Designing a nanobody against an MqsR family toxin

The target is a type II toxin-antitoxin system MqsR family toxin from Gammaproteobacteria.

Target sequence: MPYYSLETIHEVAKDENKIFLSRLAQRDASNLGYTKKDIAACLKELNNSNFINTQKYNRIVMDAYRISCQVSSGNRDDIYIKLKLTSEYKVVISLGSFHLSR

Starting nanobody, numbered sequentially along the chain: QVQLQESGGGLVQAGGSLRLSCTASGRTISSFAMGWFRQAPGKDREFVAAISGSGDYTDNAGSVKGRFTISRDNAKNTVYLQMNSLKPEDTAVYYCAATTALRGPTADDVLYWGQGTQVTVSS

Structure prediction before any mutation:
């Protein structure tokens, strides 16, 4: 069971301006060709079967997921995502979290 | 903006029951995880119960498990806390909350707080 509400993550992901990536996650997404719109679509597809575990460090709680995502230009990738849902109604994707899982 | 208004608090004898309601205004809350927290005098707010947006998942603090039941009616934009077998240590101000988390959320996970309603359990 994820720590953060998937229903709320899906709702927040309807507004791509509410999605924030760490510098390394942004680099990984850019290298794979994912826009924020693509990331939002991927987040809206998350479900309990994608959930791996909850990770805690330095008072930060993150949920880890593995999901098959599609870049708008065609191919599907297996993506590893670590995320938190903030009290400011934003999804934050953290360091090293958006990369190809092969 | 979301405003949360609790009702149903009051004075009750130990062993008794109360039902708290929390009605949201401003926006529908059907996609939010909702919860109840409580604060006894001189203590921090503590988690009591949480419910998913659909109502399919609930979590309770260990101290109230088996005695308190959270539920919701999304058509009425309302969350409930049924409190049975009340004890004097349940005396607190009870707060409705919209939360980001479902598994033992803390106050740091709260998006919107209600105004609070006093529950007093006499021995």
């Amino acid at each position: 069971m994820p720590y953060y509400s998937l229903e709320t993550i899906h709702e927040v992901a309807k507004d791509e301006n509410k999605i924030f990536l760490s510098r390394l996650a942004q680099r990984d997404a850019s290298n794979l060709g994912y826009t924020k719109k693509d990331i939002a679509a991927c987040l809206k597809e998350l479900n309990n079967s994608n959930f791996i575990n909850t990770q805690k460090y330095n008072r930060i709680v993150m949920d880890a997921y593995r999901i098959s995502c599609q870049v708008s230009s065609g191919n599907r990738d297996d993506i590893y995502i670590k995320l938190k849902l903030t009290s400011e109604y934003k999804v934050v994707i953290s360091l090293g979290s958006f990369h190809l899982s092969r | 903006q979301v405003q949360l208004q609790e009702s149903g608090g009051g004075l009750v004898q130990a062993g008794g029951s109360l039902r708290l309601s929390c009605t949201a205004s401003g926006r529908t809350i059907s996609s939010f995880a909702m919860g109840w927290f409580r604060q006894a005098p001189g203590k921090d707010r503590e988690f009591v119960a949480a419910i998913s947006g659909s109502g399919d998942y609930t979590d309770n603090a260990g101290s109230v498990k088996g005695r308190f039941t959270i539920s919701r009616d999304n058509a009425k934009n309302t969350v409930y806390l049924q409190m049975n077998s009340l004890k004097p240590e349940d005396t607190a101000v009870y707060y409705c909350a919209a939360t980001t988390a479902l598994r033992g959320p803390t106050a740091d996970d709260v998006l919107y707080w209600g105004q609070g309603t006093q529950v007093t359990v006499s021995s």

All structures here are computer models, and their effects on binding are predicted rather than measured.

Q: What does S31→P/D56→S do to the binder? In CDR1, S31 rests against target E11 and hydrogen-bonds through its backbone to target T8, while D56 in CDR2 has no lasting contact.

A: The calculation finds essentially no difference, so the starting design stays. Proline keeps the contacts serine made, and S56 is also unengaged. Elsewhere, binder R103 bonds to the backbone of target P2 and binder D108 forms a salt bridge with target R59, without a net benefit.

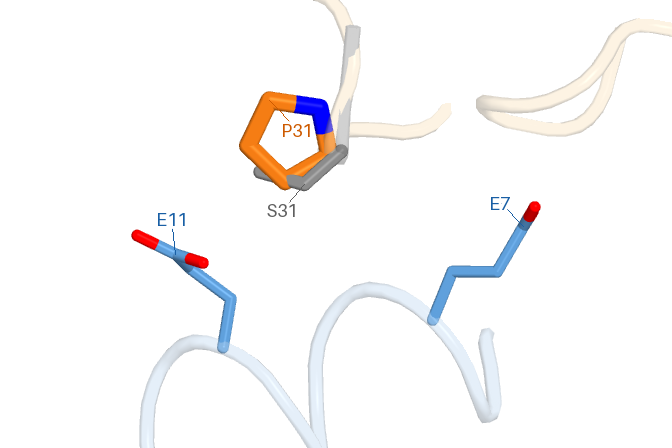
S31→P near target E7 and E11, with the old side chain in gray, the new one in orange and target residues in blue. In every panel, a dashed line is a polar contact in that particular model; a bond that most other predictions lack is treated as absent in the text.

Q: How does S52→N/Y57→R fare in CDR2? Binder S52 only grazes target E7, and Y57 lies against target M1.

A: It gives a predicted loss. N52 sits more closely against E7, but R57 leaves M1 and just brushes target N48. Binder L102 also trades target S5 for M1. Losing the aromatic ring beside methionine may be the cost, though the substitutions cannot be separated.

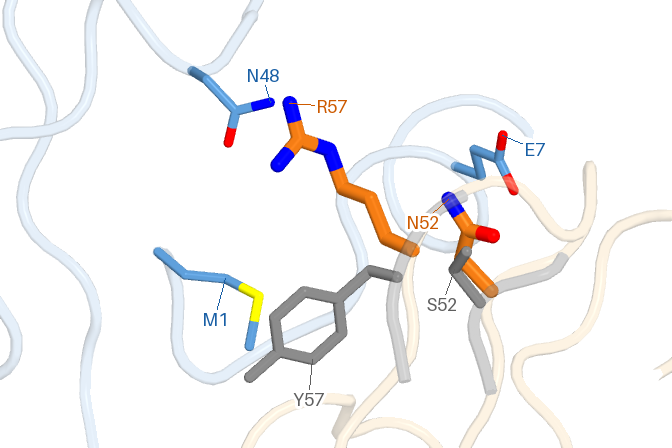
Y57→R and S52→N with target M1, E7 and N48.

Q: What about Y57→V alone, replacing the binder's ring beside target M1 with a small branched group?

A: The calculation disfavors it. Valine still reaches M1, so contact alone is not enough. Tyrosine's broad face probably covers the flexible methionine better.

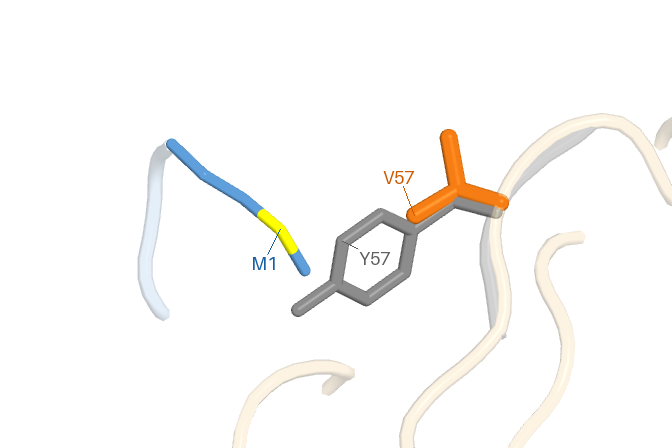
Y57→V beside target M1.

Q: What happens with A33→T? This CDR1 alanine lightly touches target S5 and T8.

A: The predicted loss is large, and the model no longer places the binder reliably. Alanine may occupy a tight space at the start of the target's helix, with little room for anything larger or more polar.

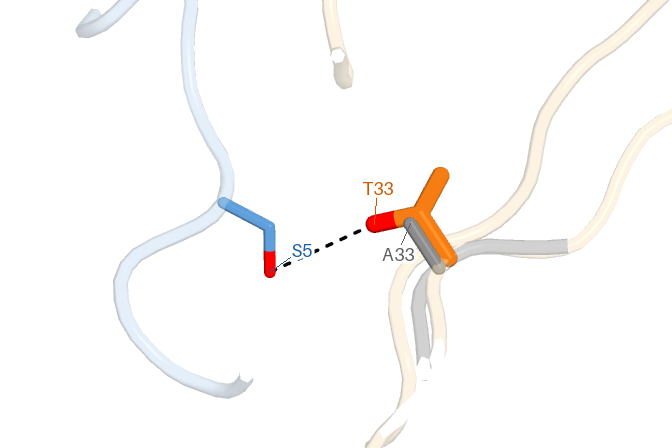
A33→T near target S5.

Q: What does G53→S change? This CDR2 glycine uses its backbone to hydrogen-bond with target E7.

A: The variant is disfavored by the calculation. Serine keeps that bond and adds its own hydrogen bond and close contact with E7, so the contacts do not explain the loss. The loop may need a backbone shape that glycine adopts most easily.

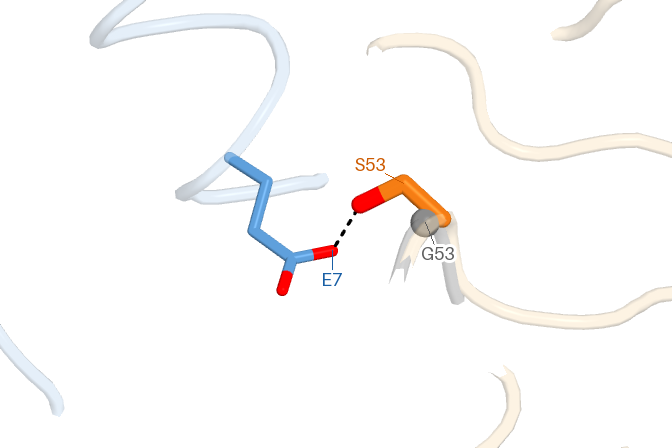
G53→S beside target E7.

Q: How does S31→G/A101→V turn out? Binder S31 meets target T8 and E11, and A101 in CDR3 sits against target Y3.

A: The calculation strongly disfavors the pair and finds no dependable binding arrangement. Glycine might loosen CDR1, or valine might crowd Y3, and either could be responsible.

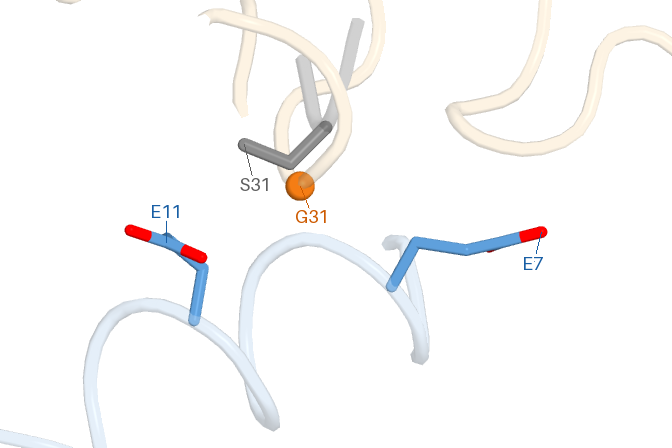
S31→G with target E7 and E11.

Q: What about A33→S/D109→Y? Binder A33 skims target S5 and T8, while D109 in CDR3 lies against target Y3 and hydrogen-bonds to it.

A: A large predicted loss follows, with the binder's placement uncertain. A bulky tyrosine could disturb the aspartate's fit with Y3. However, adding a hydroxyl-bearing side chain at 33 was already costly alone, so the blame cannot be assigned to 109.

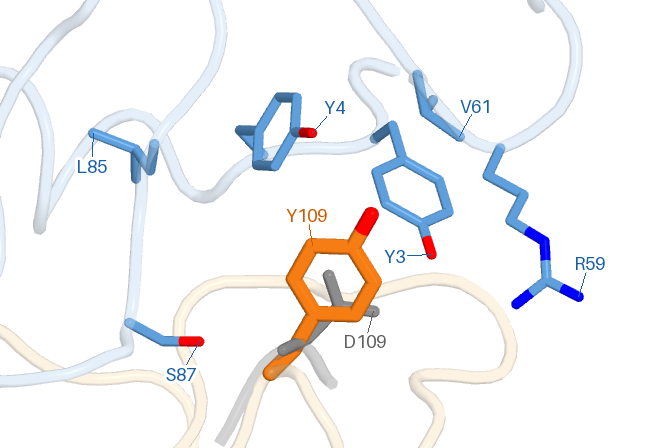
D109→Y with target Y3, Y4, R59, V61, L85 and S87.

Q: What does G104→L do? This CDR3 glycine makes only glancing contact with target Y3.

A: It produces a predicted loss. Leucine gets no better hold on Y3. Binder F32 and L111 both lose target Y89, while L111 picks up target V91 and binder D108 gains a backbone hydrogen bond to target S87. Glycine's role may be to let the loop bend.

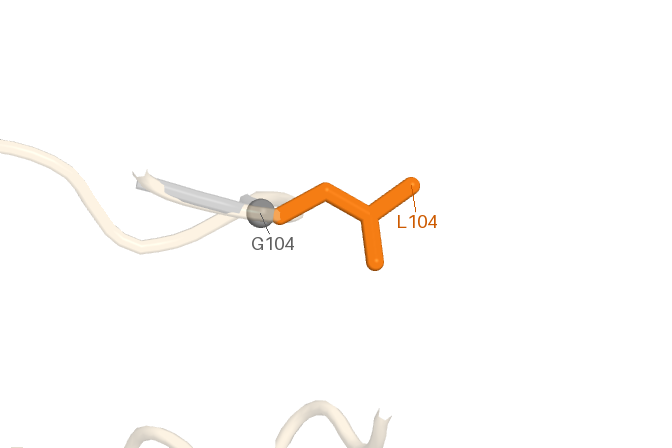
G104→L, with no target residue close enough to be drawn.

Q: How does G53→D/R103→K fare? Binder G53 bonds to target E7. R103 in CDR3 rests against target M1 and Y3, and hydrogen-bonds to the M1 backbone and to target T54.

A: It is heavily disfavored, and the model cannot settle on a complex. Aspartate replaces glycine with a negative charge beside a glutamate. Lysine keeps arginine's charge but lacks its flat, branched hydrogen-bonding tip. Both could contribute.

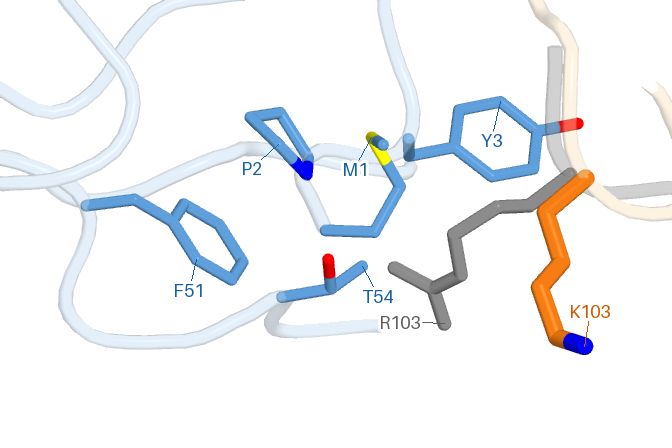
R103→K with target M1, P2, Y3, F51 and T54, the variant laid onto the earlier design's pose.

Q: What happens with S31→Y/L102→V? Binder S31 contacts target T8 and E11. L102 in CDR3 pairs backbone to backbone with target Y3 and leans on target S5.

A: This is a predicted gain, and the variant becomes the best design so far. Y31 keeps the old contacts and adds a bond between its backbone and that of T8. V102 holds the Y3 pairing but lets go of S5. Binder F32 and L111 lose target Y89, with L111 meeting target V91 instead. Tyrosine may cover more of the helix, and valine may suit an extended backbone, but neither is tested alone.

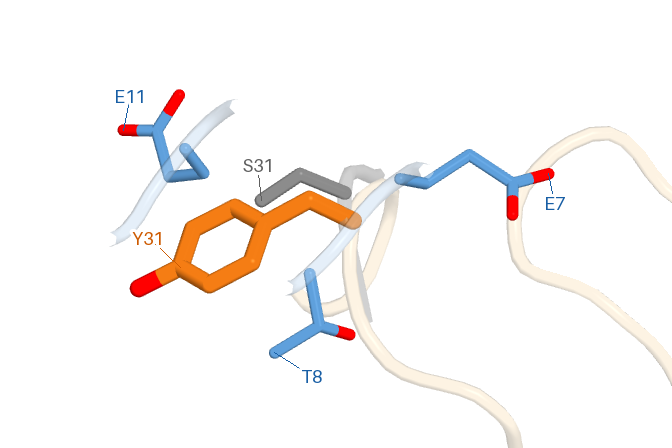
S31→Y with target E7, T8 and E11.

Q: With Y31 and V102 carried forward, what does S54→D do? This CDR2 serine hydrogen-bonds to target E7 through both its backbone and its hydroxyl.

A: The result is a predicted loss. The backbone bond survives, but the hydroxyl's bond gives way to a negative charge close to E7. Losing a donor and adding repulsion probably both count.

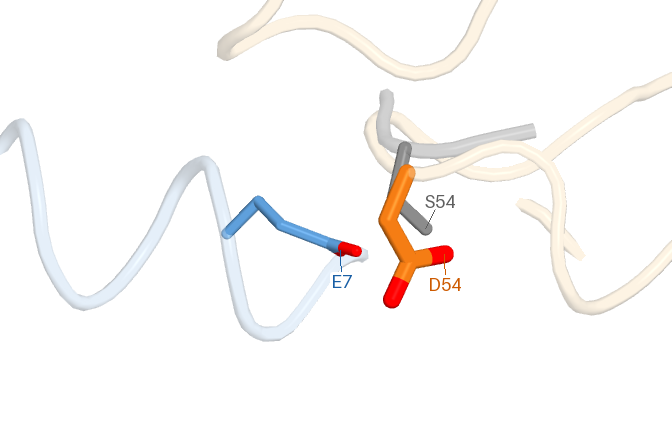
S54→D beside target E7.

Q: What about D108→W? In the best design so far, this CDR3 aspartate forms a salt bridge with target R59 and a backbone hydrogen bond to target S87.

A: The calculation strongly disfavors it and yields no trustworthy placement. Tryptophan cannot supply the negative charge that complements R59, and its bulk may also distort the loop.

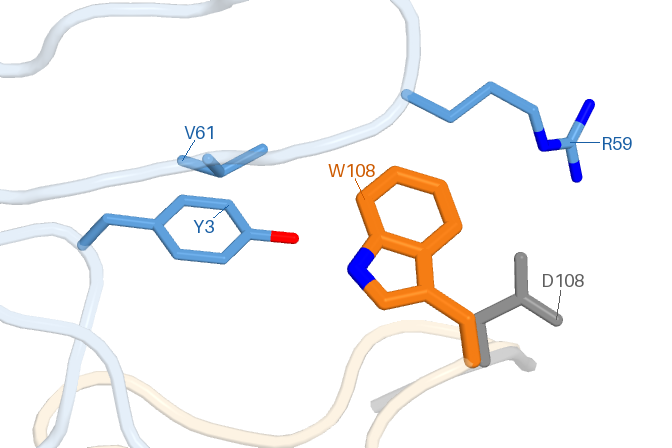
D108→W with target Y3, R59 and V61, the variant laid onto the earlier design's pose.

Q: How does G104→N turn out, with a polar residue replacing the binder glycine that brushes target Y3?

A: It is disfavored, and asparagine likewise only skims Y3. Since both a greasy and a polar side chain lose here, glycine's backbone freedom is the likelier explanation.

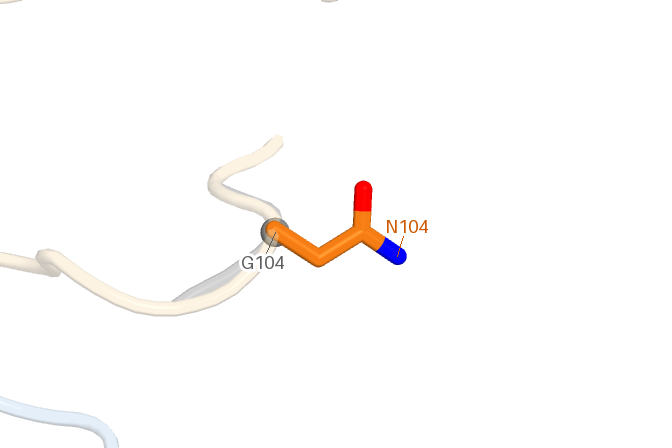
G104→N, with no target residue near enough to show.

Q: What does S54→A do, removing the binder hydroxyl that bonds to target E7?

A: The calculation gives a loss. Only the backbone bond remains, binder D56 now lies near the like charge of E7, and binder L111 leaves target V91. Alanine and aspartate both lack serine's donor, which suggests that the hydroxyl itself matters.

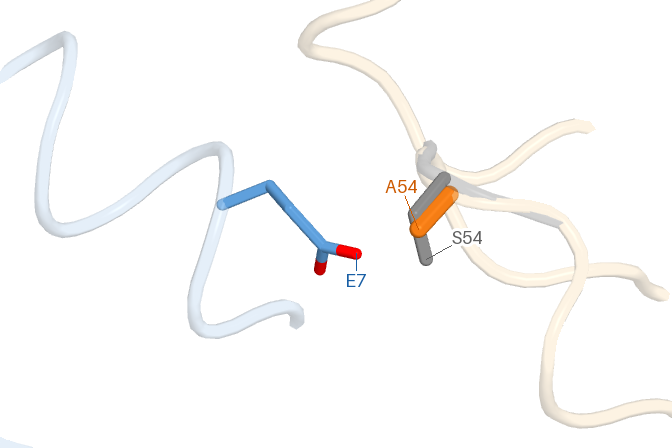
S54→A beside target E7.

Q: How does G53→Y/V102→M fare? Both binder positions use their backbones, G53 bonding to target E7 and V102 to target Y3.

A: The predicted loss is large, with no reliable docking of the two chains. A big ring at 53 fits the pattern of trouble whenever that glycine is replaced, though methionine's share is unknown.

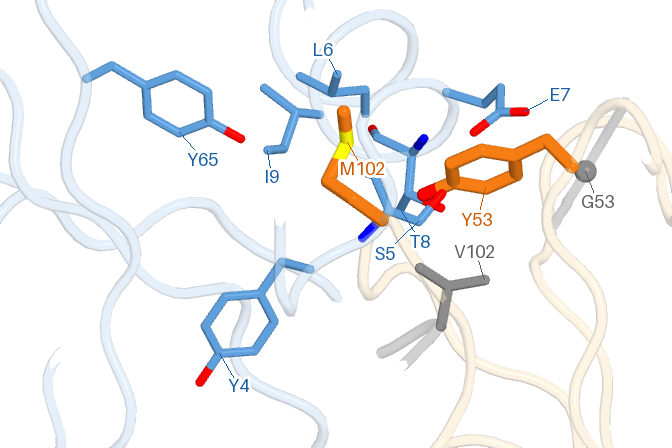
V102→M and G53→Y with target Y4, S5, L6, E7, T8, I9 and Y65, the variant laid onto the earlier design's pose.

Q: What happens with L111→S? This CDR3 leucine rests against target S87 and V91.

A: The calculation favors it, making this the best design so far. Serine hydrogen-bonds to the S87 backbone and to target Y89, and also nestles against Y89. Binder F32 returns to that tyrosine, while binder T100 gains contact with it and a bond to the backbone of target L85. A small polar residue seems to satisfy this edge of the site and let its neighbors settle closer.

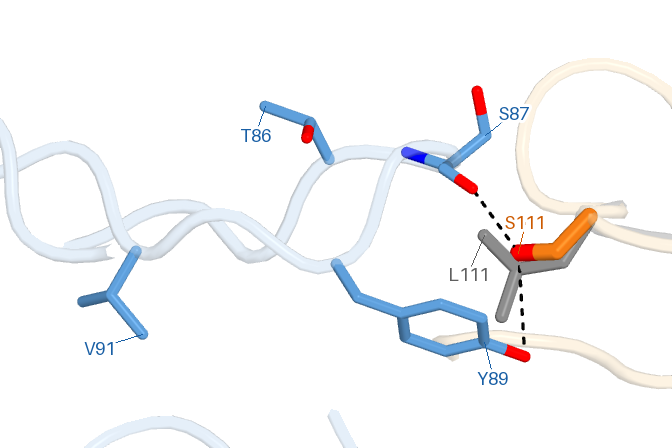
L111→S with target T86, S87, Y89 and V91.

Q: With S111 added, what does T100→V do? This CDR3 threonine pairs its backbone with that of target S5, touches target L85 and Y89, and hydrogen-bonds to the L85 backbone.

A: It brings a predicted gain and is carried forward. Valine gives up the bond to L85 but keeps the S5 pairing, and now fits among target Y4, L85, T86 and Y89. Swapping a hydroxyl for a methyl preserves the shape and probably suits these largely nonpolar surroundings better.

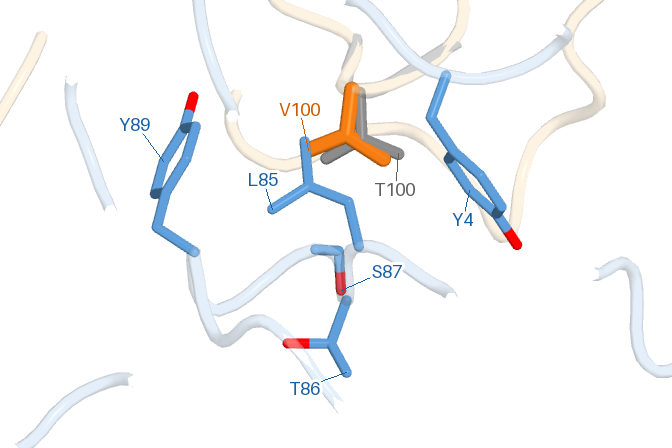
T100→V with target Y4, L85, T86, S87 and Y89.

Q: What about Y57→L/R103→K? Binder Y57 covers target M1, while R103 lies against target Y3 and bonds to target T54 and the M1 backbone.

A: The pair is disfavored by the calculation. Leucine still meets M1, but lysine loses arginine's hydrogen bonds and hardly reaches Y3. Binder V102 also loses its Y3 pairing and a contact it had regained with target S5. This suggests that arginine steadies the loop, although removing tyrosine at 57 was costly alone too.

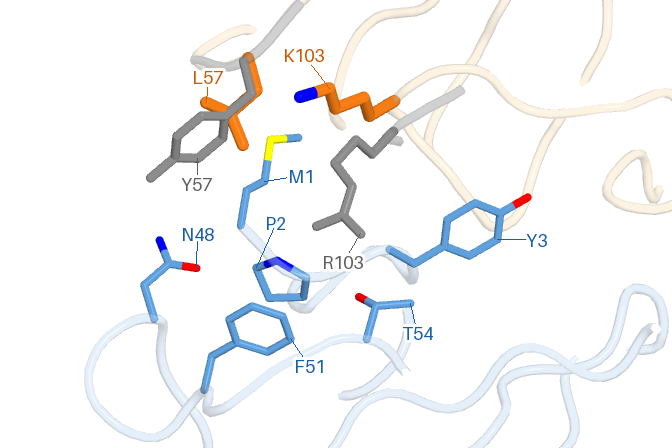
R103→K and Y57→L with target M1, P2, Y3, N48, F51 and T54.

The best design overall carries S31→Y/T100→V/L102→V/L111→S. Its predicted gain over the start is large, and its interface is modelled with confidence.

Final sequence: QVQLQESGGGLVQAGGSLRLSCTASGRTISYFAMGWFRQAPGKDREFVAAISGSGDYTDNAGSVKGRFTISRDNAKNTVYLQMNSLKPEDTAVYYCAATVAVRGPTADDVSYWGQGTQVTVSS

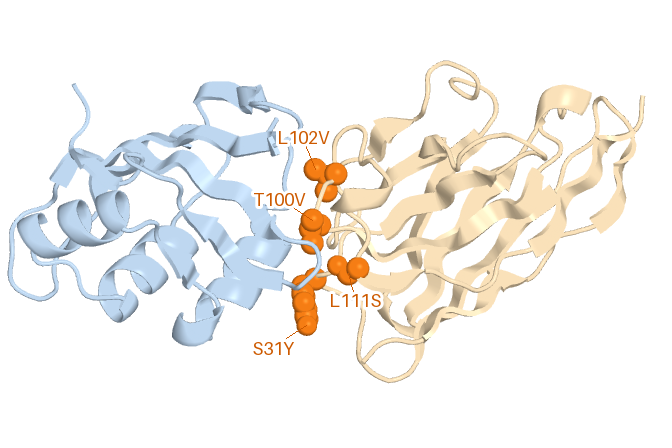
The whole final complex, with the target in pale blue, the binder in pale orange and side chains that differ from the start as orange spheres.

The predictions favor a CDR3 that follows the target's N-terminal loop, with binder positions 100 and 102 pairing their backbones with target S5 and Y3. Position 100 prefers nonpolar valine among target Y4, L85, T86 and Y89, whereas 111 prefers a small hydroxyl that can bond to target S87 and Y89. Binder F32 and Y112 also lie against Y89. Around target Y3, the favored design keeps binder A101, R103 and D109, though these were only changed alongside other positions.

On the target's helix, the calculation favors glycine at binder 53 and a hydroxyl donor at 54 for target E7. Tyrosine at 31, beside target T8 and E11, is favored as a pair with valine at 102. Binder 57 does best with an aromatic ring against target M1.

The predictions argue against enlarging binder A33, replacing G53 or G104, bringing negative charge close to target E7, or exchanging binder D108 for a bulky ring near target R59.